# Mutating a minibinder against a bacterial GNAT family protein

Target, a bacterial GNAT family protein: MPSPDETRGFIETALKDREAGHRFAFAVIDETSGTVLGTTSYNDILPEVKRLEIGHTWYAKRAQRTHINTTCKLLLLTHAFDTLGCNVVGWRTDNFNYASQRAIERLGVKKDGVIRGHKLRRDGTIRDTVMYSLRRGEWPEVCAHLNDFLSRRRQANFG

Starting minibinder: MPPRQEYAKSSNGSLVPVLFVDANDDDDDDDDDNDDDDDYDYNISAEKTGDEWTVDMTIWPRAV

This is the structural model for those sequences.
């Protein structure tokens, strides 16, 4: 079996392999309790333009409305921009999923637009999809914003 | 432990990507980007023995 460093290279290779790299899923785990908190993914991976999306995100109820989402985004974006060298990270969400829209917009990313009549929902209705993106040049400011956000929450908890 | 991205071993020896976080620190009122209509189902389990993690994750397309 390859070493841990060779395994990390496998992720980077899979993200560059157009056919193999469409989705790369992470488990989200509370290290202190060992509790599974959810999952999130890199998906829609386009190595030739160094683009990926963050999505297929699900957090258990106990992890929702905590710092967990922000922490996960910081980890995922740091890896995408600083290690993988991505030019763009994207998000997409249902036009009626207002919680997801607010969560994505709070990161400080840009709304690219809405794809009308984009796909079927599980209940058979047709959804519009809101599209967001963050460019590599914008990442340092977003990174600072996310770190500041997490720092202020820790201060508020001791106040 | 600081939050980090690592691999953990699965029960069959393969590697699973993991975001390790610390859920003990705070509450907030901020919304999450949960996917209300995801096309996939998940089964995830995790156990720490000593200093090692075993993480199993199965993902499959959701049945119609």
């Amino acid at each position: 079996m390859p070493s841990p460093d060779e395994t990390r290279g496998f992720i980077e290779t899979a993200l560059k392999d157009r056919e193999a790299g469409h989705r790369f899923a992470f488990a989200v785990i509370d290290e202190t309790s060992g509790t599974v908190l959810g999952t999130t993914s890199y998906n829609d991976i386009l190595p030739e333009v160094k683009r990926l999306e963050i999505g297929h995100t699900w957090y258990a109820k106990r992890a929702q409305r905590t710092h967990i989402n922000t922490t996960c985004k910081l980890l995922l974006l740091t890896h995408a921009f600083d290690t993988l060298g991505c030019n763009v990270v994207g998000w997409r969400t249902d036009n009626f999923n207002y919680a997801s829209q607010r969560a994505i917009e709070r990161l400080g990313v840009k709304k690219d637009g809405v794809i009308r009549g984009h796909k079927l929902r599980r209940d058979g209705t047709i959804r519009d999809t809101v599209m967001y993106s963050l460019r590599r040049g914008e990442w340092p400011e977003v990174c600072a914003h996310l770190n500041d956000f997490l720092s202020r929450r820790r201060q508020a908890n001791f106040g | 432990m600081p939050p980090r991205q690592e691999y953990a071993k699965s029960s069959n020896g393969s590697l699973v990507p993991v975001l390790f976080v610390d859920a003990n620190d705070d509450d907030d009122d901020d919304d999450d980007d949960n996917d209300d209509d995801d096309d996939y189902d998940y089964n995830i389990s995790a156990e720490k023995t000593g200093d090692e993690w075993t993480v199993d994750m199965t993902i499959w397309p959701r049945a119609v």

All structures and changes in binding described here were computed, not measured.

## 1. Gln5Met

Gln5, in the binder's first strand, lay against the target's Phe26 and His79 and hydrogen-bonded to the histidine. With Gln5Met, the binder was predicted to hold the target more tightly. Methionine gave up the hydrogen bond but kept both neighbors and reached Leu76, so a nonpolar chain probably suited this largely hydrophobic patch. The mutant became the parent sequence, the best design so far and the basis for further mutation.

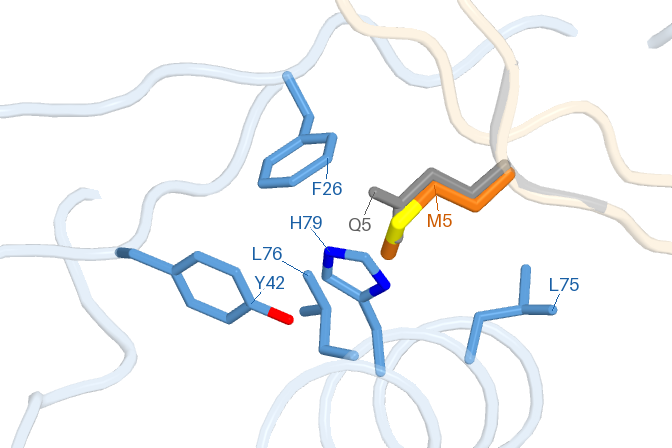
Gln5Met near target Phe26, Leu76 and His79, with the old side chain gray, the new one orange and target residues blue. The close-ups each come from a single predicted structure, whose polar contacts are dashed; the description keeps to bonds found in a majority of the models.

## 2. Glu6Asp

The binder's neighboring Glu6 had no steady contact with the target. In the Glu6Asp mutant, predicted binding was as strong as in the parent sequence. Aspartate made no lasting contact either, which likely explained the indifference. The mutation was not kept.

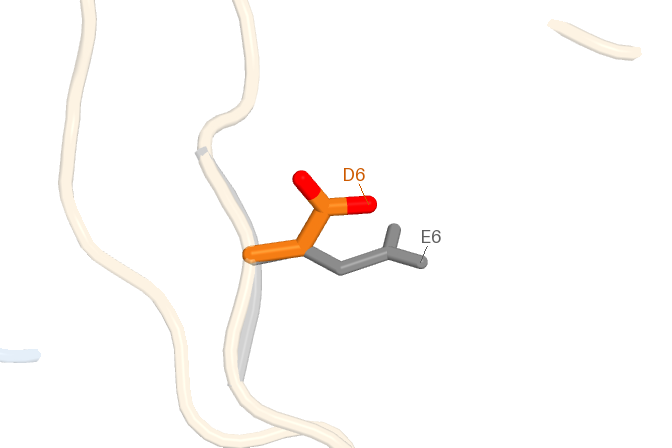
Glu6Asp, with no target residue close enough to be drawn.

## 3. Ala23Ser

Ala23, in the binder's long loop, touched the target's Asp30 and Leu37 and bonded to Asp30 through its backbone. Ala23Ser left the modelled binder no more or less sticky. Serine added a hydrogen bond to that aspartate but lost Leu37, perhaps an even trade. Alanine stayed.

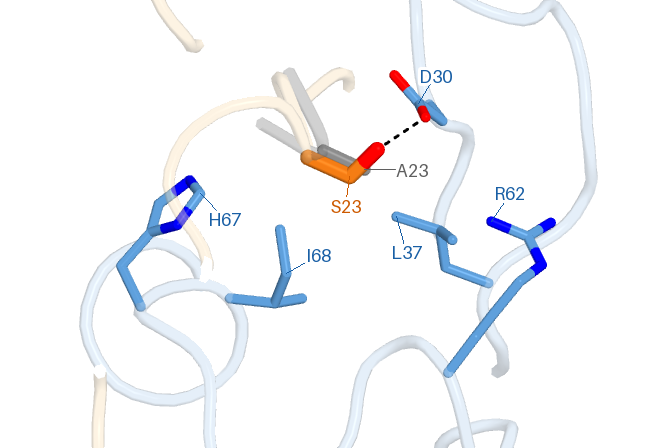
Ala23Ser beside target Asp30, Leu37 and Ile68.

## 4. Met1Gly and Ala23Leu

The binder's Met1 rested against target Glu31, and Ala23 against target Asp30 and Leu37. Once both mutations were in place, the binder was predicted to bind more tightly. Gly1 only grazed Glu31, whereas Leu23 kept alanine's contacts and extended to the target's Arg62, Thr66 and Ile68. Better filling of that hollow was a plausible cause, although neither mutation was tested alone. Both entered the parent sequence.

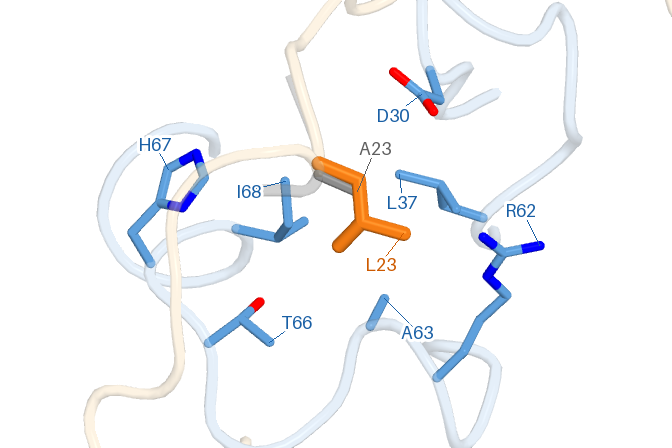
Ala23Leu among target Asp30, Leu37, Arg62, Thr66 and Ile68.

## 5. Tyr7Leu, Asp38Glu, Arg62Lys and Ala63Pro

The binder's Tyr7 touched target Phe24, and its Asp38 hydrogen-bonded to target His56 and Arg122. Binder Arg62 lay close to the like-charged Arg122, while Ala63 had no steady partner.

The prediction for this set was a gain in binding. Leu7 settled against the target's Pro2, Thr7 and Phe10, and Glu38 held on to His56. Target Arg122 met Lys62, bonded to the backbone of Pro63 and formed a salt bridge with binder Asp39. Nonpolar packing or better charge pairing may have helped, but the contributions could not be separated. All four mutations were carried forward.

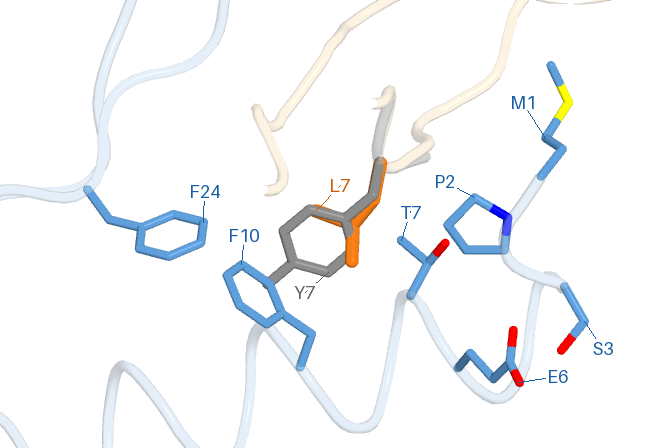
Tyr7Leu near target Pro2, Thr7, Phe10 and Phe24.

## 6. Asp27Gly

Asp27, in the binder's long loop, only brushed the target's Arg65 and Arg153. With Asp27Gly, the binder was predicted to bind just like the parent sequence. Glycine skimmed target Arg65 and Thr66, and the missing side chain had apparently contributed little. The mutation was dropped.

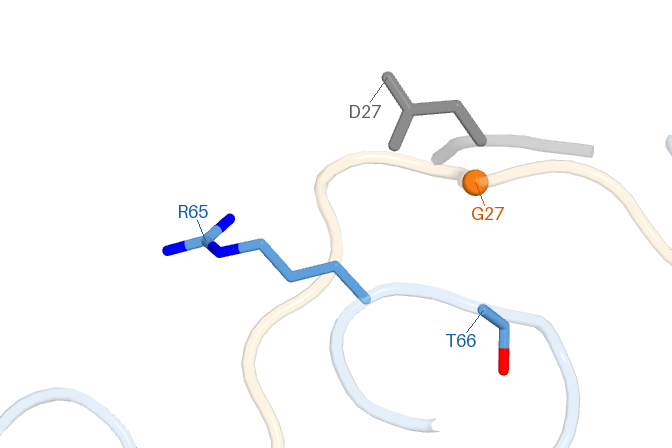
Asp27Gly beside target Arg65 and Thr66.

## 7. Glu6Asp and Asp32Asn

Binder Glu6 now touched target Met1. Binder Asp32 lay against the target's Tyr59 and Gln64 and hydrogen-bonded to the backbone of Arg65. In the double mutant, computed binding was weaker than in the parent sequence.

Asp6 bonded to target Thr7. Asn32 kept Gln64 but exchanged Tyr59 and Arg65 for a backbone bond to Ser100, and nearby loop residues lost contacts. Since Glu6Asp had been neutral in an earlier parent, removing the charge at position 32 was the likelier cause. Neither mutation was kept.

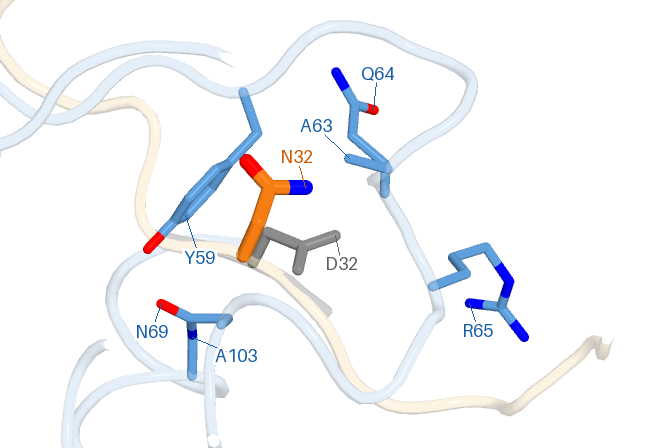
Asp32Asn near target Tyr59, Gln64 and Arg65.

## 8. Arg4Phe, Leu23Val, Asp28Ala and Asp33Ser

The binder's Arg4, Asp28 and Asp33 formed salt bridges with the target's Glu31, Arg153 and Lys73, respectively, while Leu23 sat in its hollow. Together, these mutations made the modelled binder less sticky.

Phe4 still touched target Glu31, but Val23 no longer reached Thr66, Ala28 scarcely met Arg65, and Ser33 touched only Ala99. Lost charge pairing and reduced packing could both have mattered, and no single mutation could be blamed. The set was discarded.

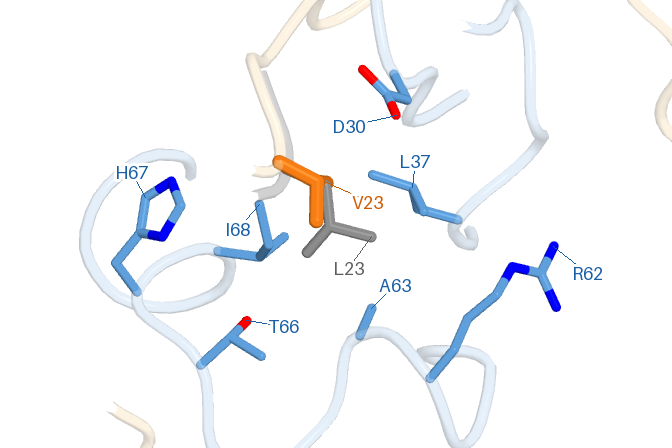
Leu23Val among target Asp30, Leu37, Thr66 and Ile68.

## 9. Glu6Asp and Asp26Lys

Binder Glu6 rested on target Met1, while loop residue Asp26 formed a salt bridge with target Arg153 and a hydrogen bond with Asn157. Once both were replaced, the binder was expected to bind as before. Asp6 again bonded to target Thr7, and Lys26 made only glancing contact with Arg153. Either the salt bridge mattered little or the changes cancelled. The parent sequence stood.

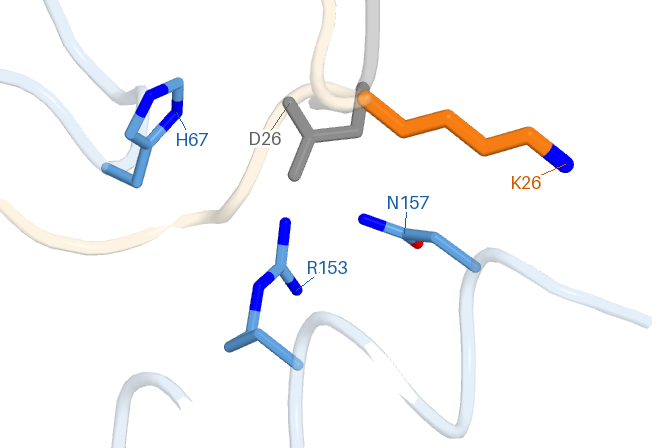
Asp26Lys near target Arg153 and Asn157.

## 10. Asp26Lys

This mutant isolated the replacement of binder Asp26, the partner of target Arg153 and Asn157. The prediction was no change in binding. Lysine merely leaned on Asn157, so the salt bridge appeared dispensable even without Glu6Asp, perhaps because it was exposed to water. Aspartate was retained.

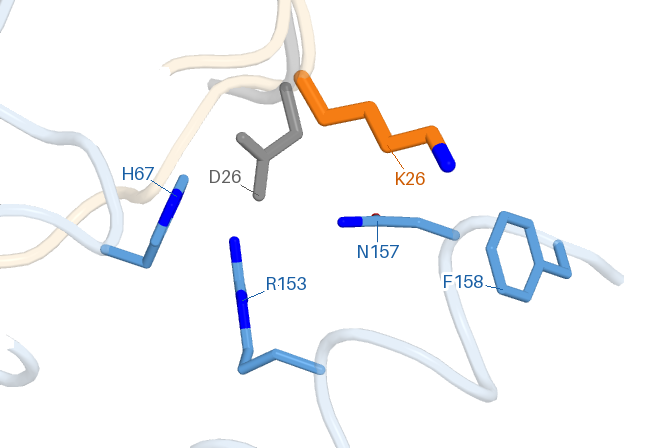
Asp26Lys beside target His67, Arg153, Asn157 and Phe158.

## 11. Pro3Lys, Arg4Lys, Glu6Gln and Leu7Val

Near the binder's amino terminus, Pro3 touched target Thr71 and Leu75, and Arg4 paired with target Glu31. Glu6 met the target's Met1, and Leu7 its Pro2, Thr7 and Phe10.

With these mutations, the binder was predicted to bind more loosely. Both lysines preserved the old contacts, but Gln6 only brushed Thr7 and Val7 retained just Phe10. Reduced packing or the loss of proline's rigidity might have been responsible. None was kept.

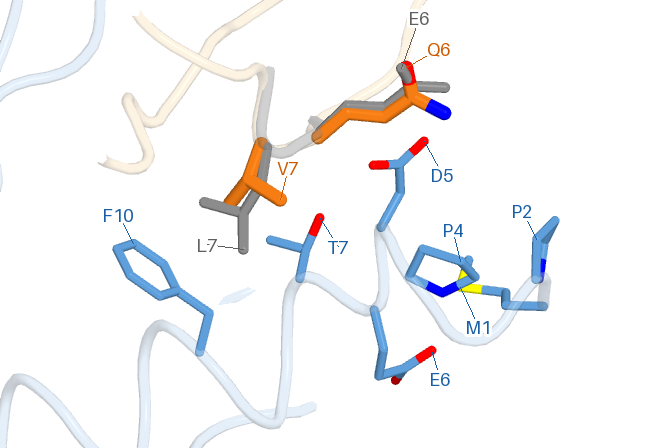
Leu7Val and Glu6Gln near target Met1, Pro2, Thr7 and Phe10.

## 12. Tyr42Glu

Tyr42, in the binder's third strand, lay against target Arg23 and Thr39 and hydrogen-bonded to the arginine. In the Tyr42Glu mutant, predicted binding was weaker than in the parent sequence. Glutamate formed a salt bridge with Arg23 and still touched Thr39, but binder Glu38 lost target His56 and binder Asp37 lost its bond to target Arg122. The broad aromatic ring seemed to support this region better than a charge did. Tyrosine stayed.

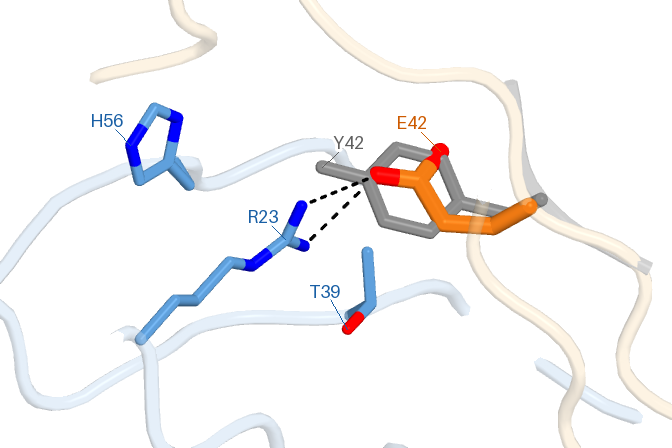
Tyr42Glu beside target Arg23, Thr39 and His56.

## 13. Asp28Pro

Binder Asp28 touched target Thr66, shared a backbone hydrogen bond with Arg65 and formed a salt bridge with Arg153. Asp28Pro made the modelled binder neither more nor less sticky. Proline lost both polar links but still lay against Thr66 and Arg153, suggesting that the charge was not essential here. The mutation was not adopted.

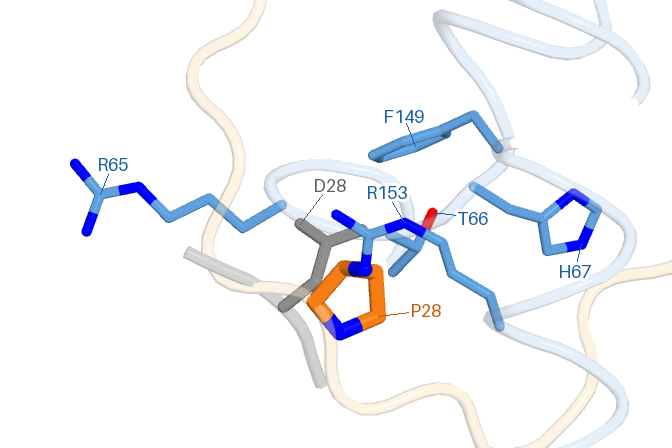
Asp28Pro near target Arg65, Thr66 and Arg153.

## 14. Asp27Asn

Binder Asp27 had only marginal contact with target Arg65 and Arg153. Once asparagine was substituted, the binder was expected to bind as before. Its backbone bonded to Arg153, but, as with glycine, the side chain seemed to matter little. The parent sequence was unchanged.

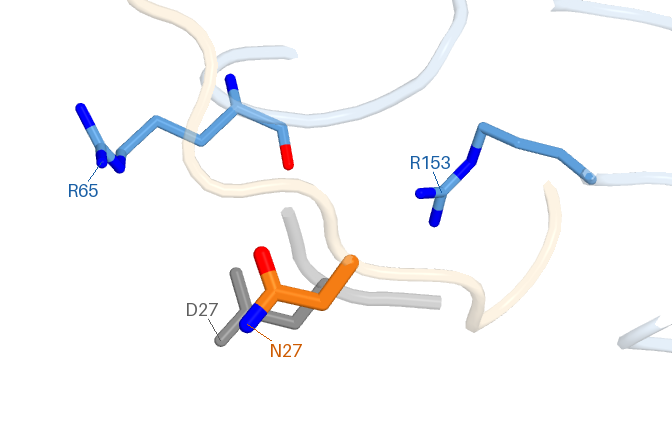
Asp27Asn beside target Arg65 and Arg153.

## 15. Pro3Ser and Arg4Leu

Binder Pro3 rested on the target's helical Thr71 and Leu75, and binder Arg4 paired with target Glu31. The prediction for this pair was a loss of binding. Ser3 kept only Leu75, which Leu4 just grazed, and the salt bridge disappeared. Either the proline's packing or the charge pair could have been what was missed. Both mutations were rejected.

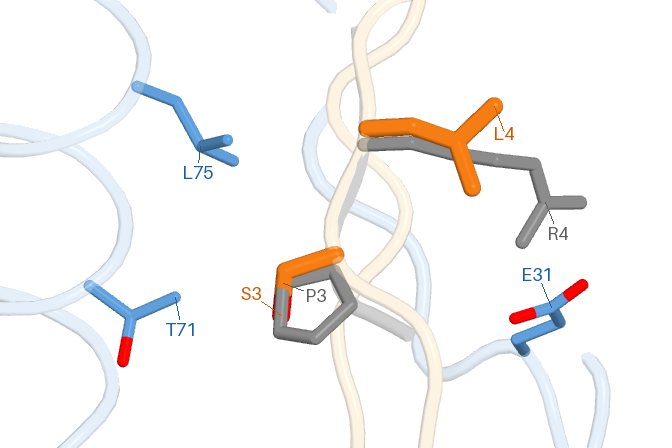
Pro3Ser and Arg4Leu near target Glu31, Thr71 and Leu75.

## 16. Glu38Ser and Asp51Lys

Binder Glu38 lay against target His56 and hydrogen-bonded to it, while binder Asp51 had no steady partner. With both mutations, the binder was predicted to bind just like the parent sequence. Ser38 lost His56 and only skimmed target Arg122, and Lys51 brushed target Met1. The histidine contact may have been minor, or offset by a new salt bridge between binder Asp39 and target Lys119. Neither mutation was retained.

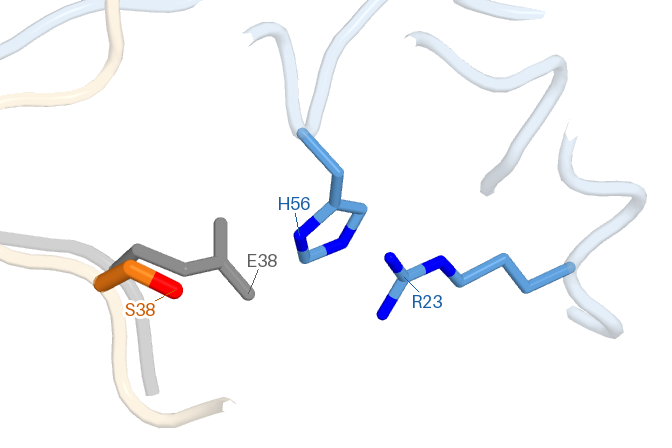
Glu38Ser near target Arg23 and His56.

## 17. Asp32Arg

Binder Asp32 sat against target Tyr59 and Gln64, bonded to the backbone of Arg65. In the Asp32Arg mutant, computed binding was weaker than in the parent sequence. Arginine touched Gln64 and Ala99 but lost that bond and brought positive charge close to the target's Arg65 and Arg102. Taken with the asparagine mutant, this suggested that the site preferred a negative charge. Aspartate stayed.

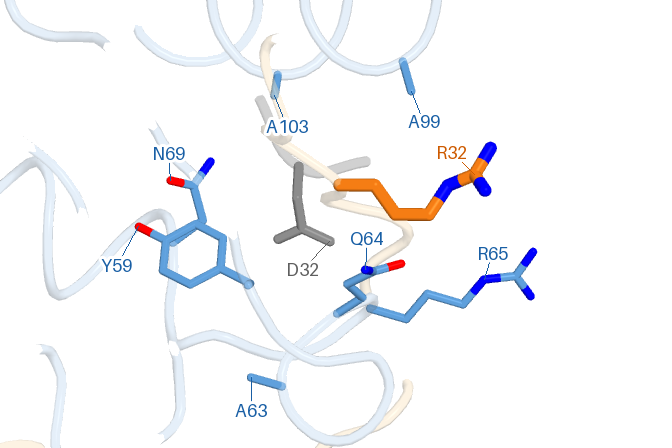
Asp32Arg among target Tyr59, Gln64, Arg65 and Ala99.

## 18. Leu19Lys and Lys62Glu

Leu19, in the binder's second strand, nestled among the target's Phe26, Val28, Cys72, Leu75 and Leu76, with backbone bonds to Ala27 and Ile29. Binder Lys62 touched target Arg122.

These mutations made the modelled binder far less sticky. The complex could not be placed reliably, so no new contacts could be assigned. Forcing a charge into the hydrophobic pocket at position 19 was the likeliest explanation, although Lys62Glu was not tested separately. Both were discarded.

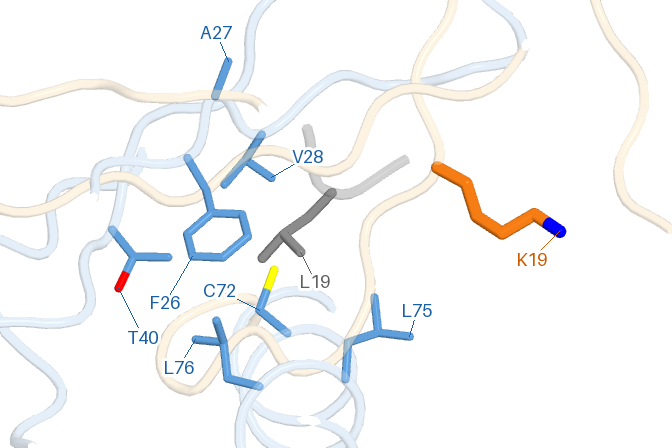
Leu19Lys, laid onto the parent's pose, among target Phe26, Val28, Cys72, Leu75 and Leu76.

## What the predictions favored

The best design was mutant 5, which carried Met1Gly, Gln5Met, Tyr7Leu, Ala23Leu, Asp38Glu, Arg62Lys and Ala63Pro. It was predicted to bind far better than the starting design, with a confidently modelled interface.

Final sequence: GPPRMELAKSSNGSLVPVLFVDLNDDDDDDDDDNDDDEDYDYNISAEKTGDEWTVDMTIWPKPV

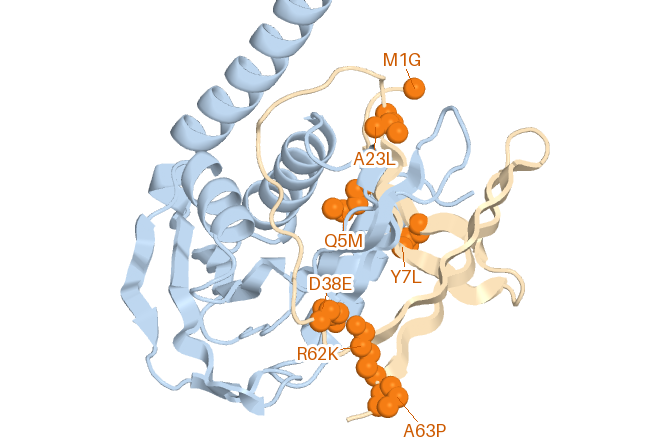
The whole final complex, with the target pale blue, the binder pale orange and side chains that differ from the start as orange spheres.

The predictions favored a nonpolar core built on the binder's second strand, where Pro17, Leu19 and Val21 paired through their backbones with the target's Ala27, Ile29 and Glu31. Binder Leu19 and Met5 covered the hydrophobic patch around target Phe26 and Leu76. Leucines at binder positions 7 and 23, and the original Pro3 and Arg4, also appeared useful, though that evidence came from combined mutations.

Elsewhere, the models favored an aromatic residue at binder position 42, against target Arg23, and an aspartate at position 32, near target Arg65 and Arg102. Binder positions 6 and 26 to 28 tolerated substitution, so not every modelled salt bridge mattered. The changes to avoid were a positive charge at 32, glutamate in place of Tyr42 and, most probably, a charge buried at 19.